# Minibinder design against a Paenibacillus HTH LytTR-type domain-containing protein

Target sequence: MDHIIVQRKEGKKINDEAEWLKIVDIKSSSKELINGKKEYKTVFHTDGGDFIYCTSNDAIMHLMHKHHGLVVVDRGRMGNLYHAEHIDYEKGKMFFDVQANDYIEIIGDSRKSVVKEYFKKLFGKK

Starting binder: DMDFAEVFFILFQNPELLKEFLENFRQLLKNFFLVVEFLEEEYEEELESGDESPEEVEERFEEQIEEAIEDFKEFLAMFLKQMARKVEEFAESQ

All structures and effects described here are unverified predictions from a structural model, not measurements.

## Trial 1: N31Y/A68H/D71N

The N31Y/A68H/D71N variant was predicted to bind far more weakly than the starting design. In the parent, Asn31 (helix 2) hydrogen-bonded to the target's His3 backbone, Asp71 (helix 3) hydrogen-bonded to its Thr55 and Asn57, and Ala68 grazed Asn57. The variant could not be placed reliably, so disruption of these polar contacts is only a plausible explanation.

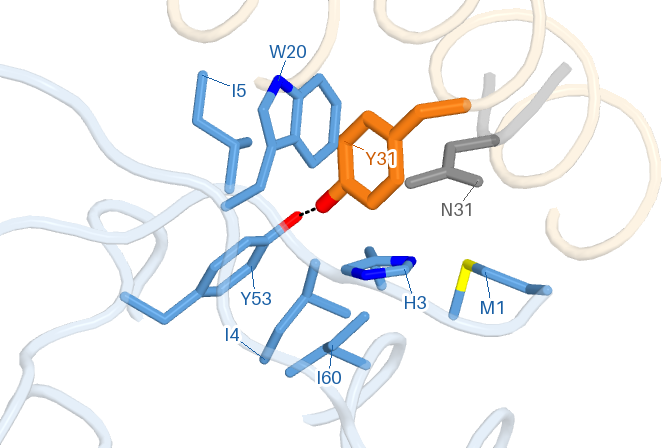
N31Y near target Met1, His3 and Ile5, with the old side chain gray, the new one orange and target residues blue. Here and below, any dashes link polar atoms that lie close in one sampled model; only those that persist from model to model count as bonds in the text.

## Trial 2: F25L/Q27M

F25L/Q27M favored binding in the model and became the parent. Binder position 25 made no lasting target contact with either side chain. Nearby on helix 2, Met27 kept the glutamine's contact with target Trp20 and also reached His3. A flexible, nonpolar side chain probably suited these two rings, although Leu25 may have contributed indirectly.

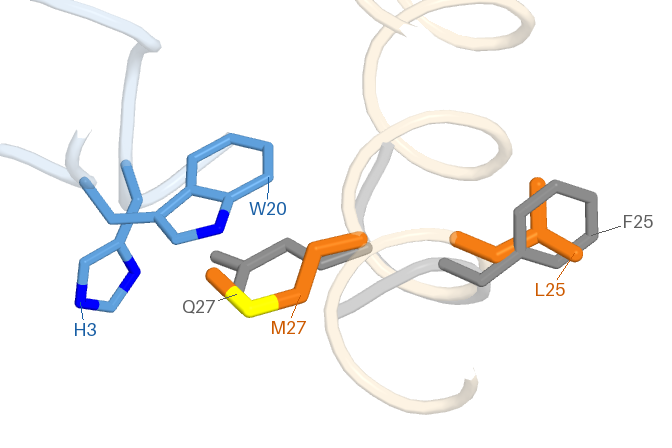
Q27M and F25L with target His3 and Trp20.

## Trial 3: F75N/Q82Y

With F75N/Q82Y, predicted binding got worse. The binder's Phe75, on helix 3, had covered target Ile5, Tyr53, Cys54 and Thr55; the smaller asparagine kept only Ile5 and a hydrogen bond to Tyr53. Tyr82 gave up the glutamine's hydrogen bond to the target's Ala18 backbone, and binder Phe79 lost Ile5 and Trp20. These combined losses may explain the decline.

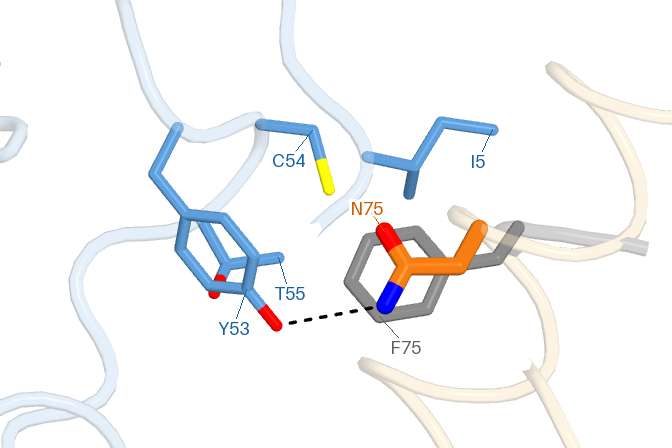
F75N with target Ile5, Tyr53, Cys54 and Thr55.

## Trial 4: N24G/F38Y/Q82Y

Our model estimated that N24G/F38Y/Q82Y boosted binding, and all three substitutions were carried forward. Gly24 surrendered a hydrogen bond to target Trp20, but Tyr82 now lay against Glu19 and Trp20. On helix 2, Tyr38 met the target's helix at Ala59 and His62, its hydroxyl allowing a hydrogen bond to His62 that phenylalanine could not make. Binder Leu34 and Val35 took over the contact with Leu63. Q82Y had also appeared in a losing variant, so its value may depend on its surroundings.

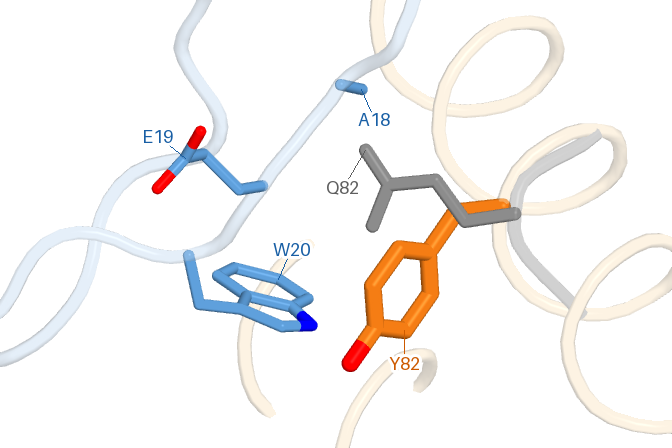
Q82Y with target Ala18, Glu19 and Trp20, the old binder overlaid on the new pose.

## Trial 5: M27R/E67S/D71E

Against the new parent, M27R/E67S/D71E was expected to bind more weakly. Arg27 still touched target His3 and Trp20. Ser67 gained a hydrogen bond to target Ser56, while the longer Glu71 kept Thr55 but traded Asn57 for Ser56. Binder Val35, Met78 and Tyr82 lost some nonpolar contact, suggesting that the new hydrogen bonds came at the expense of overall fit.

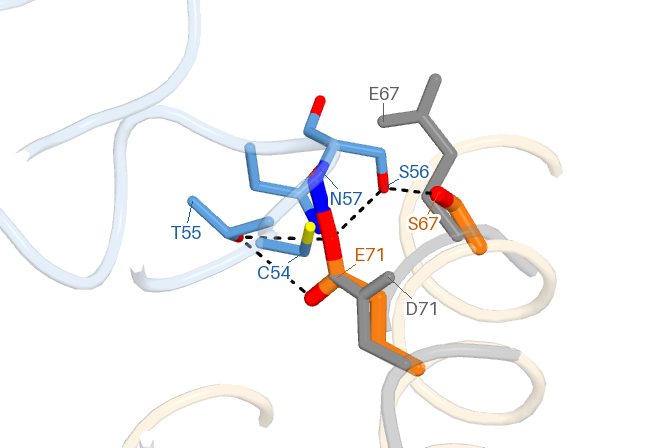
D71E and E67S with target Thr55, Ser56 and Asn57.

## Trial 6: L34V/R85K

L34V/R85K disfavored binding in the prediction. The shorter Val34 still reached target Met1 and Leu63. Lys85, on helix 3, preserved the arginine's salt bridge with target Glu17 but not its hydrogen bond to the Ala18 backbone. Elsewhere, binder Tyr38 lost its hydrogen bond to His62 and Tyr82 lost Glu19, so these conservative substitutions may have acted by shifting the interface.

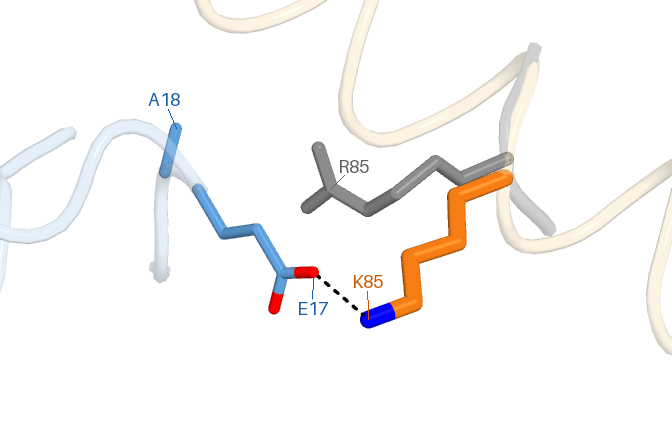
R85K with target Glu17 and Ala18.

## Trial 7: Y38H/A68W/F75L

For Y38H/A68W/F75L, computed binding got much worse. His38 stayed against the target's helix but made no hydrogen bond to His62. Leu75 touched the same target residues as phenylalanine, and the bulky Trp68 only brushed Tyr53 and Asn57. Binder Leu34, Met78 and Tyr82 also lost contacts, but these modest changes did not fully explain so large a drop.

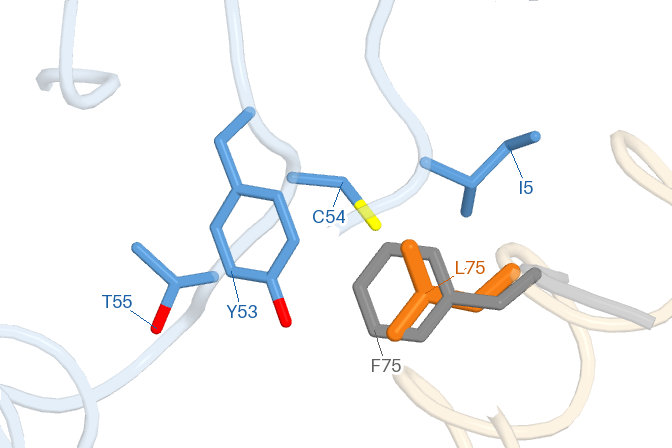
F75L with target Ile5, Tyr53, Cys54 and Thr55.

## Trial 8: L28K/Y38M/F75Y

The model estimated that L28K/Y38M/F75Y greatly diminished binding, and it found no dependable pose. Lys28 put a charge where leucine had rested against target Trp20, Met38 removed the hydroxyl available to His62, and Tyr75 added one where phenylalanine had met Ile5, Tyr53 and Cys54. Any of these could have been responsible.

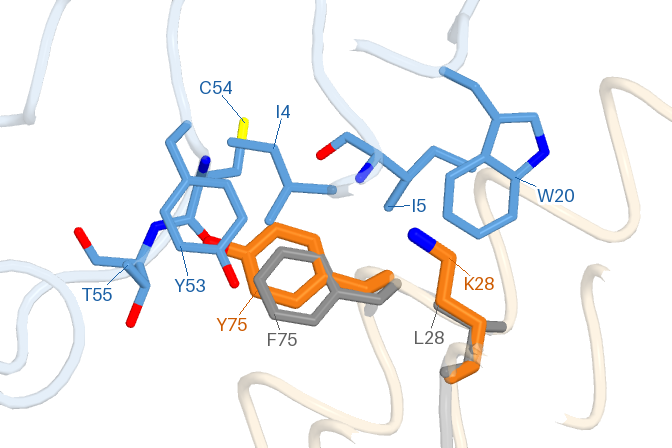
F75Y and L28K overlaid on the parent's pose, near target Ile5, Trp20 and Tyr53.

## Trial 9: L34M/Y82V/R85P

L34M/Y82V/R85P and the parent were predicted to bind about equally, and the parent was retained. Met34 kept the leucine's contacts with target Met1 and Leu63, while Val82 touched Ala18 in place of Glu19 and Trp20. Pro85 made no persistent target contact, suggesting that the salt bridge to Glu17 was dispensable, even with a helix-disrupting residue near the binder's C-terminus.

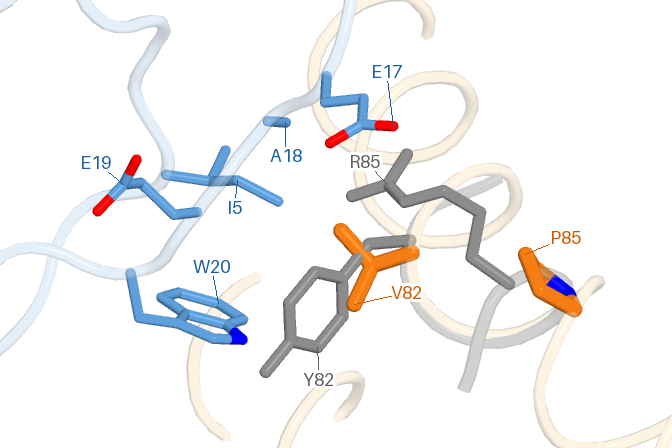
Y82V and R85P with target Glu17, Ala18, Glu19 and Trp20.

## Trial 10: L39Y/F79H/R85H

L39Y/F79H/R85H favored binding in the model and became the parent. Tyr39, on helix 2, reached target Ala59, which the leucine had not. His79, on helix 3, lost the phenylalanine's contact with Ile5 but both touched and hydrogen-bonded to Trp20, as suits a polar ring. Binder Glu74 also gained Cys54. These additions apparently outweighed the salt bridge lost at His85, which only skimmed Glu17.

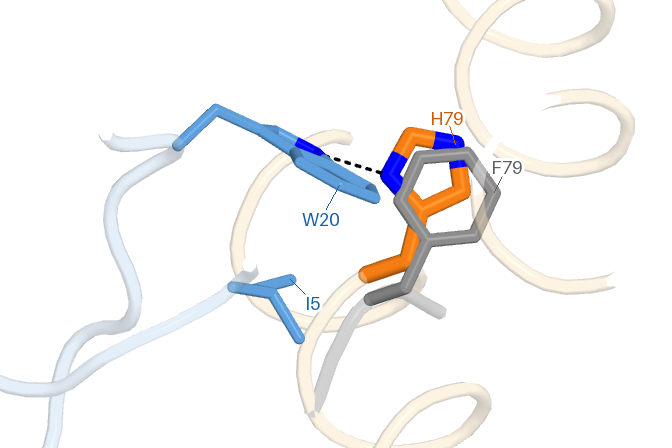
F79H with target Ile5 and Trp20.

## Trial 11: F75Y/M78Q/Y82F

With F75Y/M78Q/Y82F, predicted binding fell sharply and no trustworthy pose emerged. The parent's Met78, on helix 3, had nestled among target Ile5, Val6, Gln7, Ala18 and Cys54, beside Phe75. Making both positions more polar may have spoiled this largely nonpolar patch. The effect of removing the hydroxyl from Tyr82, by target Ala18 and Trp20, could not be separated out.

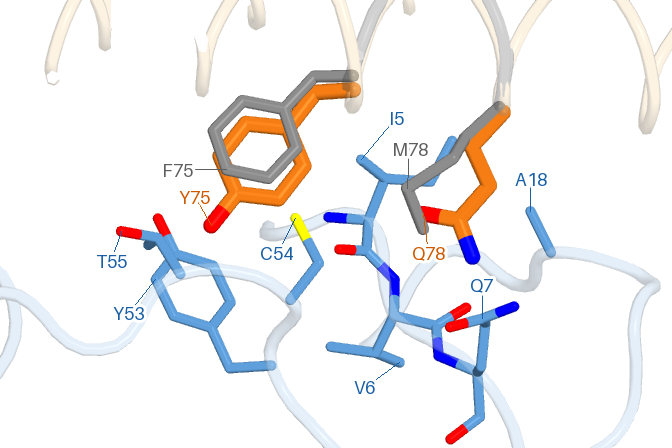
F75Y and M78Q overlaid on the parent's pose, near target Ile5, Gln7, Tyr53 and Cys54.

## Trial 12: N31S/E67R/F75E

Our model estimated that N31S/E67R/F75E diminished binding. The shorter Ser31 still touched target Met1 but lost the hydrogen bond to the His3 backbone. Glu75 hydrogen-bonded to Tyr53, but left Cys54 and set a charge against nonpolar Ile5, which was probably costly. Arg67 exchanged a contact with target Asn57 for a hydrogen bond to Ser56. The binder also lost its Lys30 salt bridge to Asp2 and its Tyr38 hydrogen bond to His62, though Lys81 gained a salt bridge to Asp16.

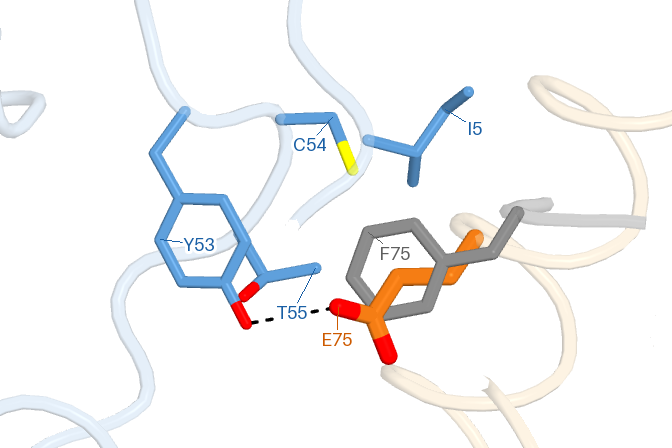
F75E with target Ile5, Tyr53, Cys54 and Thr55.

## Trial 13: V36L/E74K/K81N

V36L/E74K/K81N was expected to bind about as well as the parent and was not kept. Binder position 36 remained clear of the target. On helix 3, Lys74 added a hydrogen bond to the target's Cys54 backbone but approached the like-charged Lys41. Asn81 hydrogen-bonded to the Ala18 backbone, whereas the lysine had only grazed Asp16. Repulsion may have offset these gains.

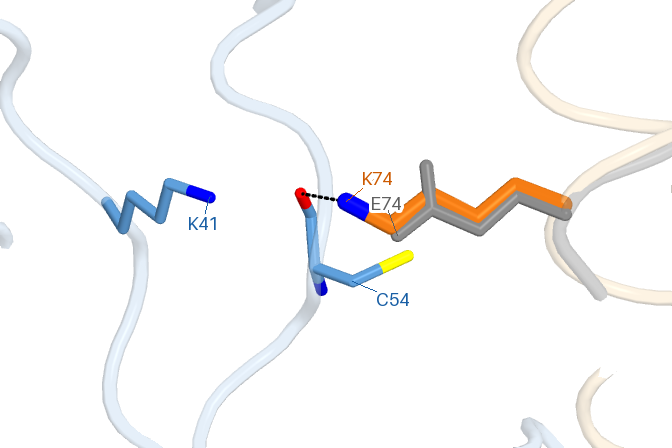
E74K with target Lys41 and Cys54.

## Trial 14: Y38K/D71M

Y38K/D71M strongly disfavored binding in the model, which could not position the variant reliably. Lys38 replaced the ring that had lain against target Ala59 and His62, and Met71 could not reproduce the aspartate's hydrogen bonds to Thr55 and Asn57. The pair probably removed support from both binding helices at once.

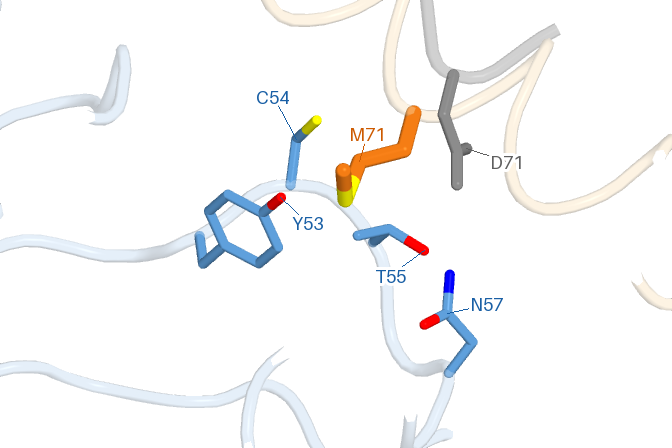
D71M overlaid on the parent's pose, near target Thr55 and Asn57.

## Trial 15: E74K/F75N/M78L

With E74K/F75N/M78L, computed binding stayed about where it was, and the parent was unchanged. Lys74 kept only a faint contact with target Cys54. Asn75 again touched Ile5 and hydrogen-bonded to Tyr53, while Leu78 retained Ile5, Gln7 and Ala18 but lost Val6 and Cys54. The contacts did not explain why these losses were tolerated, but a ring at binder position 75 was evidently not essential here.

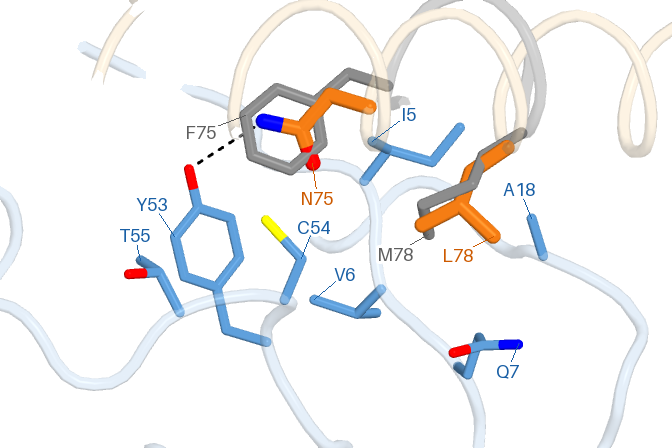
M78L and F75N with target Ile5, Gln7, Ala18 and Tyr53.

## Trial 16: E67D/M78N/Y82L

The model estimated that E67D/M78N/Y82L greatly weakened binding, leaving no credible pose. Asp67 shortened a side chain that had touched target Asn57, and Leu82 removed the ring beside Ala18 and Trp20. Asn78 put a short, polar group in the patch around target Ile5. Since valine at 82 and leucine at 78 had been tolerated, polarity at 78 was a likely, though unisolated, cause.

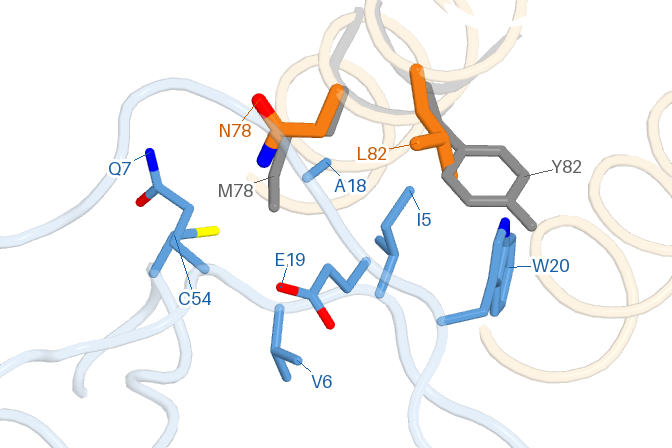
M78N and Y82L overlaid on the parent's pose, near target Ile5, Gln7, Ala18 and Trp20.

## Best design and what the target favors

The best design came from trial 10 and carried N24G/F25L/Q27M/F38Y/L39Y/F79H/Q82Y/R85H. It was predicted to bind far better than the starting design, with a confidently modelled interface.

Final sequence: DMDFAEVFFILFQNPELLKEFLEGLRMLLKNFFLVVEYYEEEYEEELESGDESPEEVEERFEEQIEEAIEDFKEFLAMHLKYMAHKVEEFAESQ

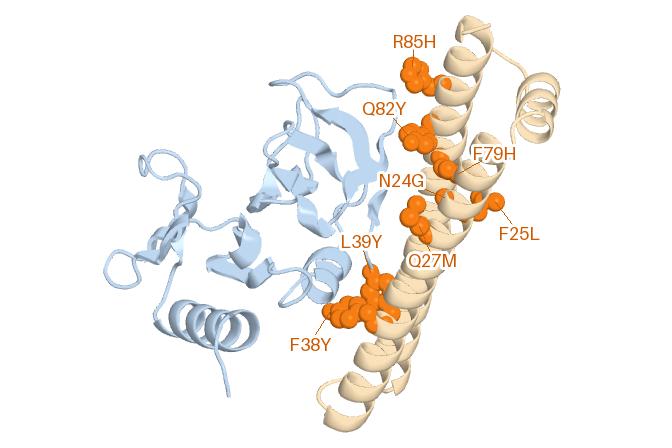
The final complex, with the target pale blue, the binder pale orange and side chains that differ from the start as orange spheres.

Every trial combined substitutions, so preferences at single positions remain inferences. On binder helix 3, the predictions favor a nonpolar center over target Ile5, Tyr53 and Cys54: Phe75, with methionine or possibly leucine at 78. Asn75 was tolerated only alongside Lys74 and Leu78. Asp71 suits the target's Thr55 and Asn57, and every variant that replaced it fared worse. Target Trp20 is well served by the binder's Met27, Leu28, His79 and Tyr82, though position 82 also accepted valine.

On helix 2, the predictions favor Asn31 for the target's His3 backbone, leucine or methionine at 34 for Met1 and Leu63, and tyrosines at 38 and 39 against the target's helix, with Tyr38 hydrogen-bonding to His62. Binder positions 36, 74, 81 and 85 appear more permissive, and the salt bridge to target Glu17 seems optional. The predictions argue against a polar residue at 78, tyrosine or glutamate at 75, leucine at 75 in the combination tried, a charge at 27 or 28, and replacing Asn31, Tyr38 or Asp71.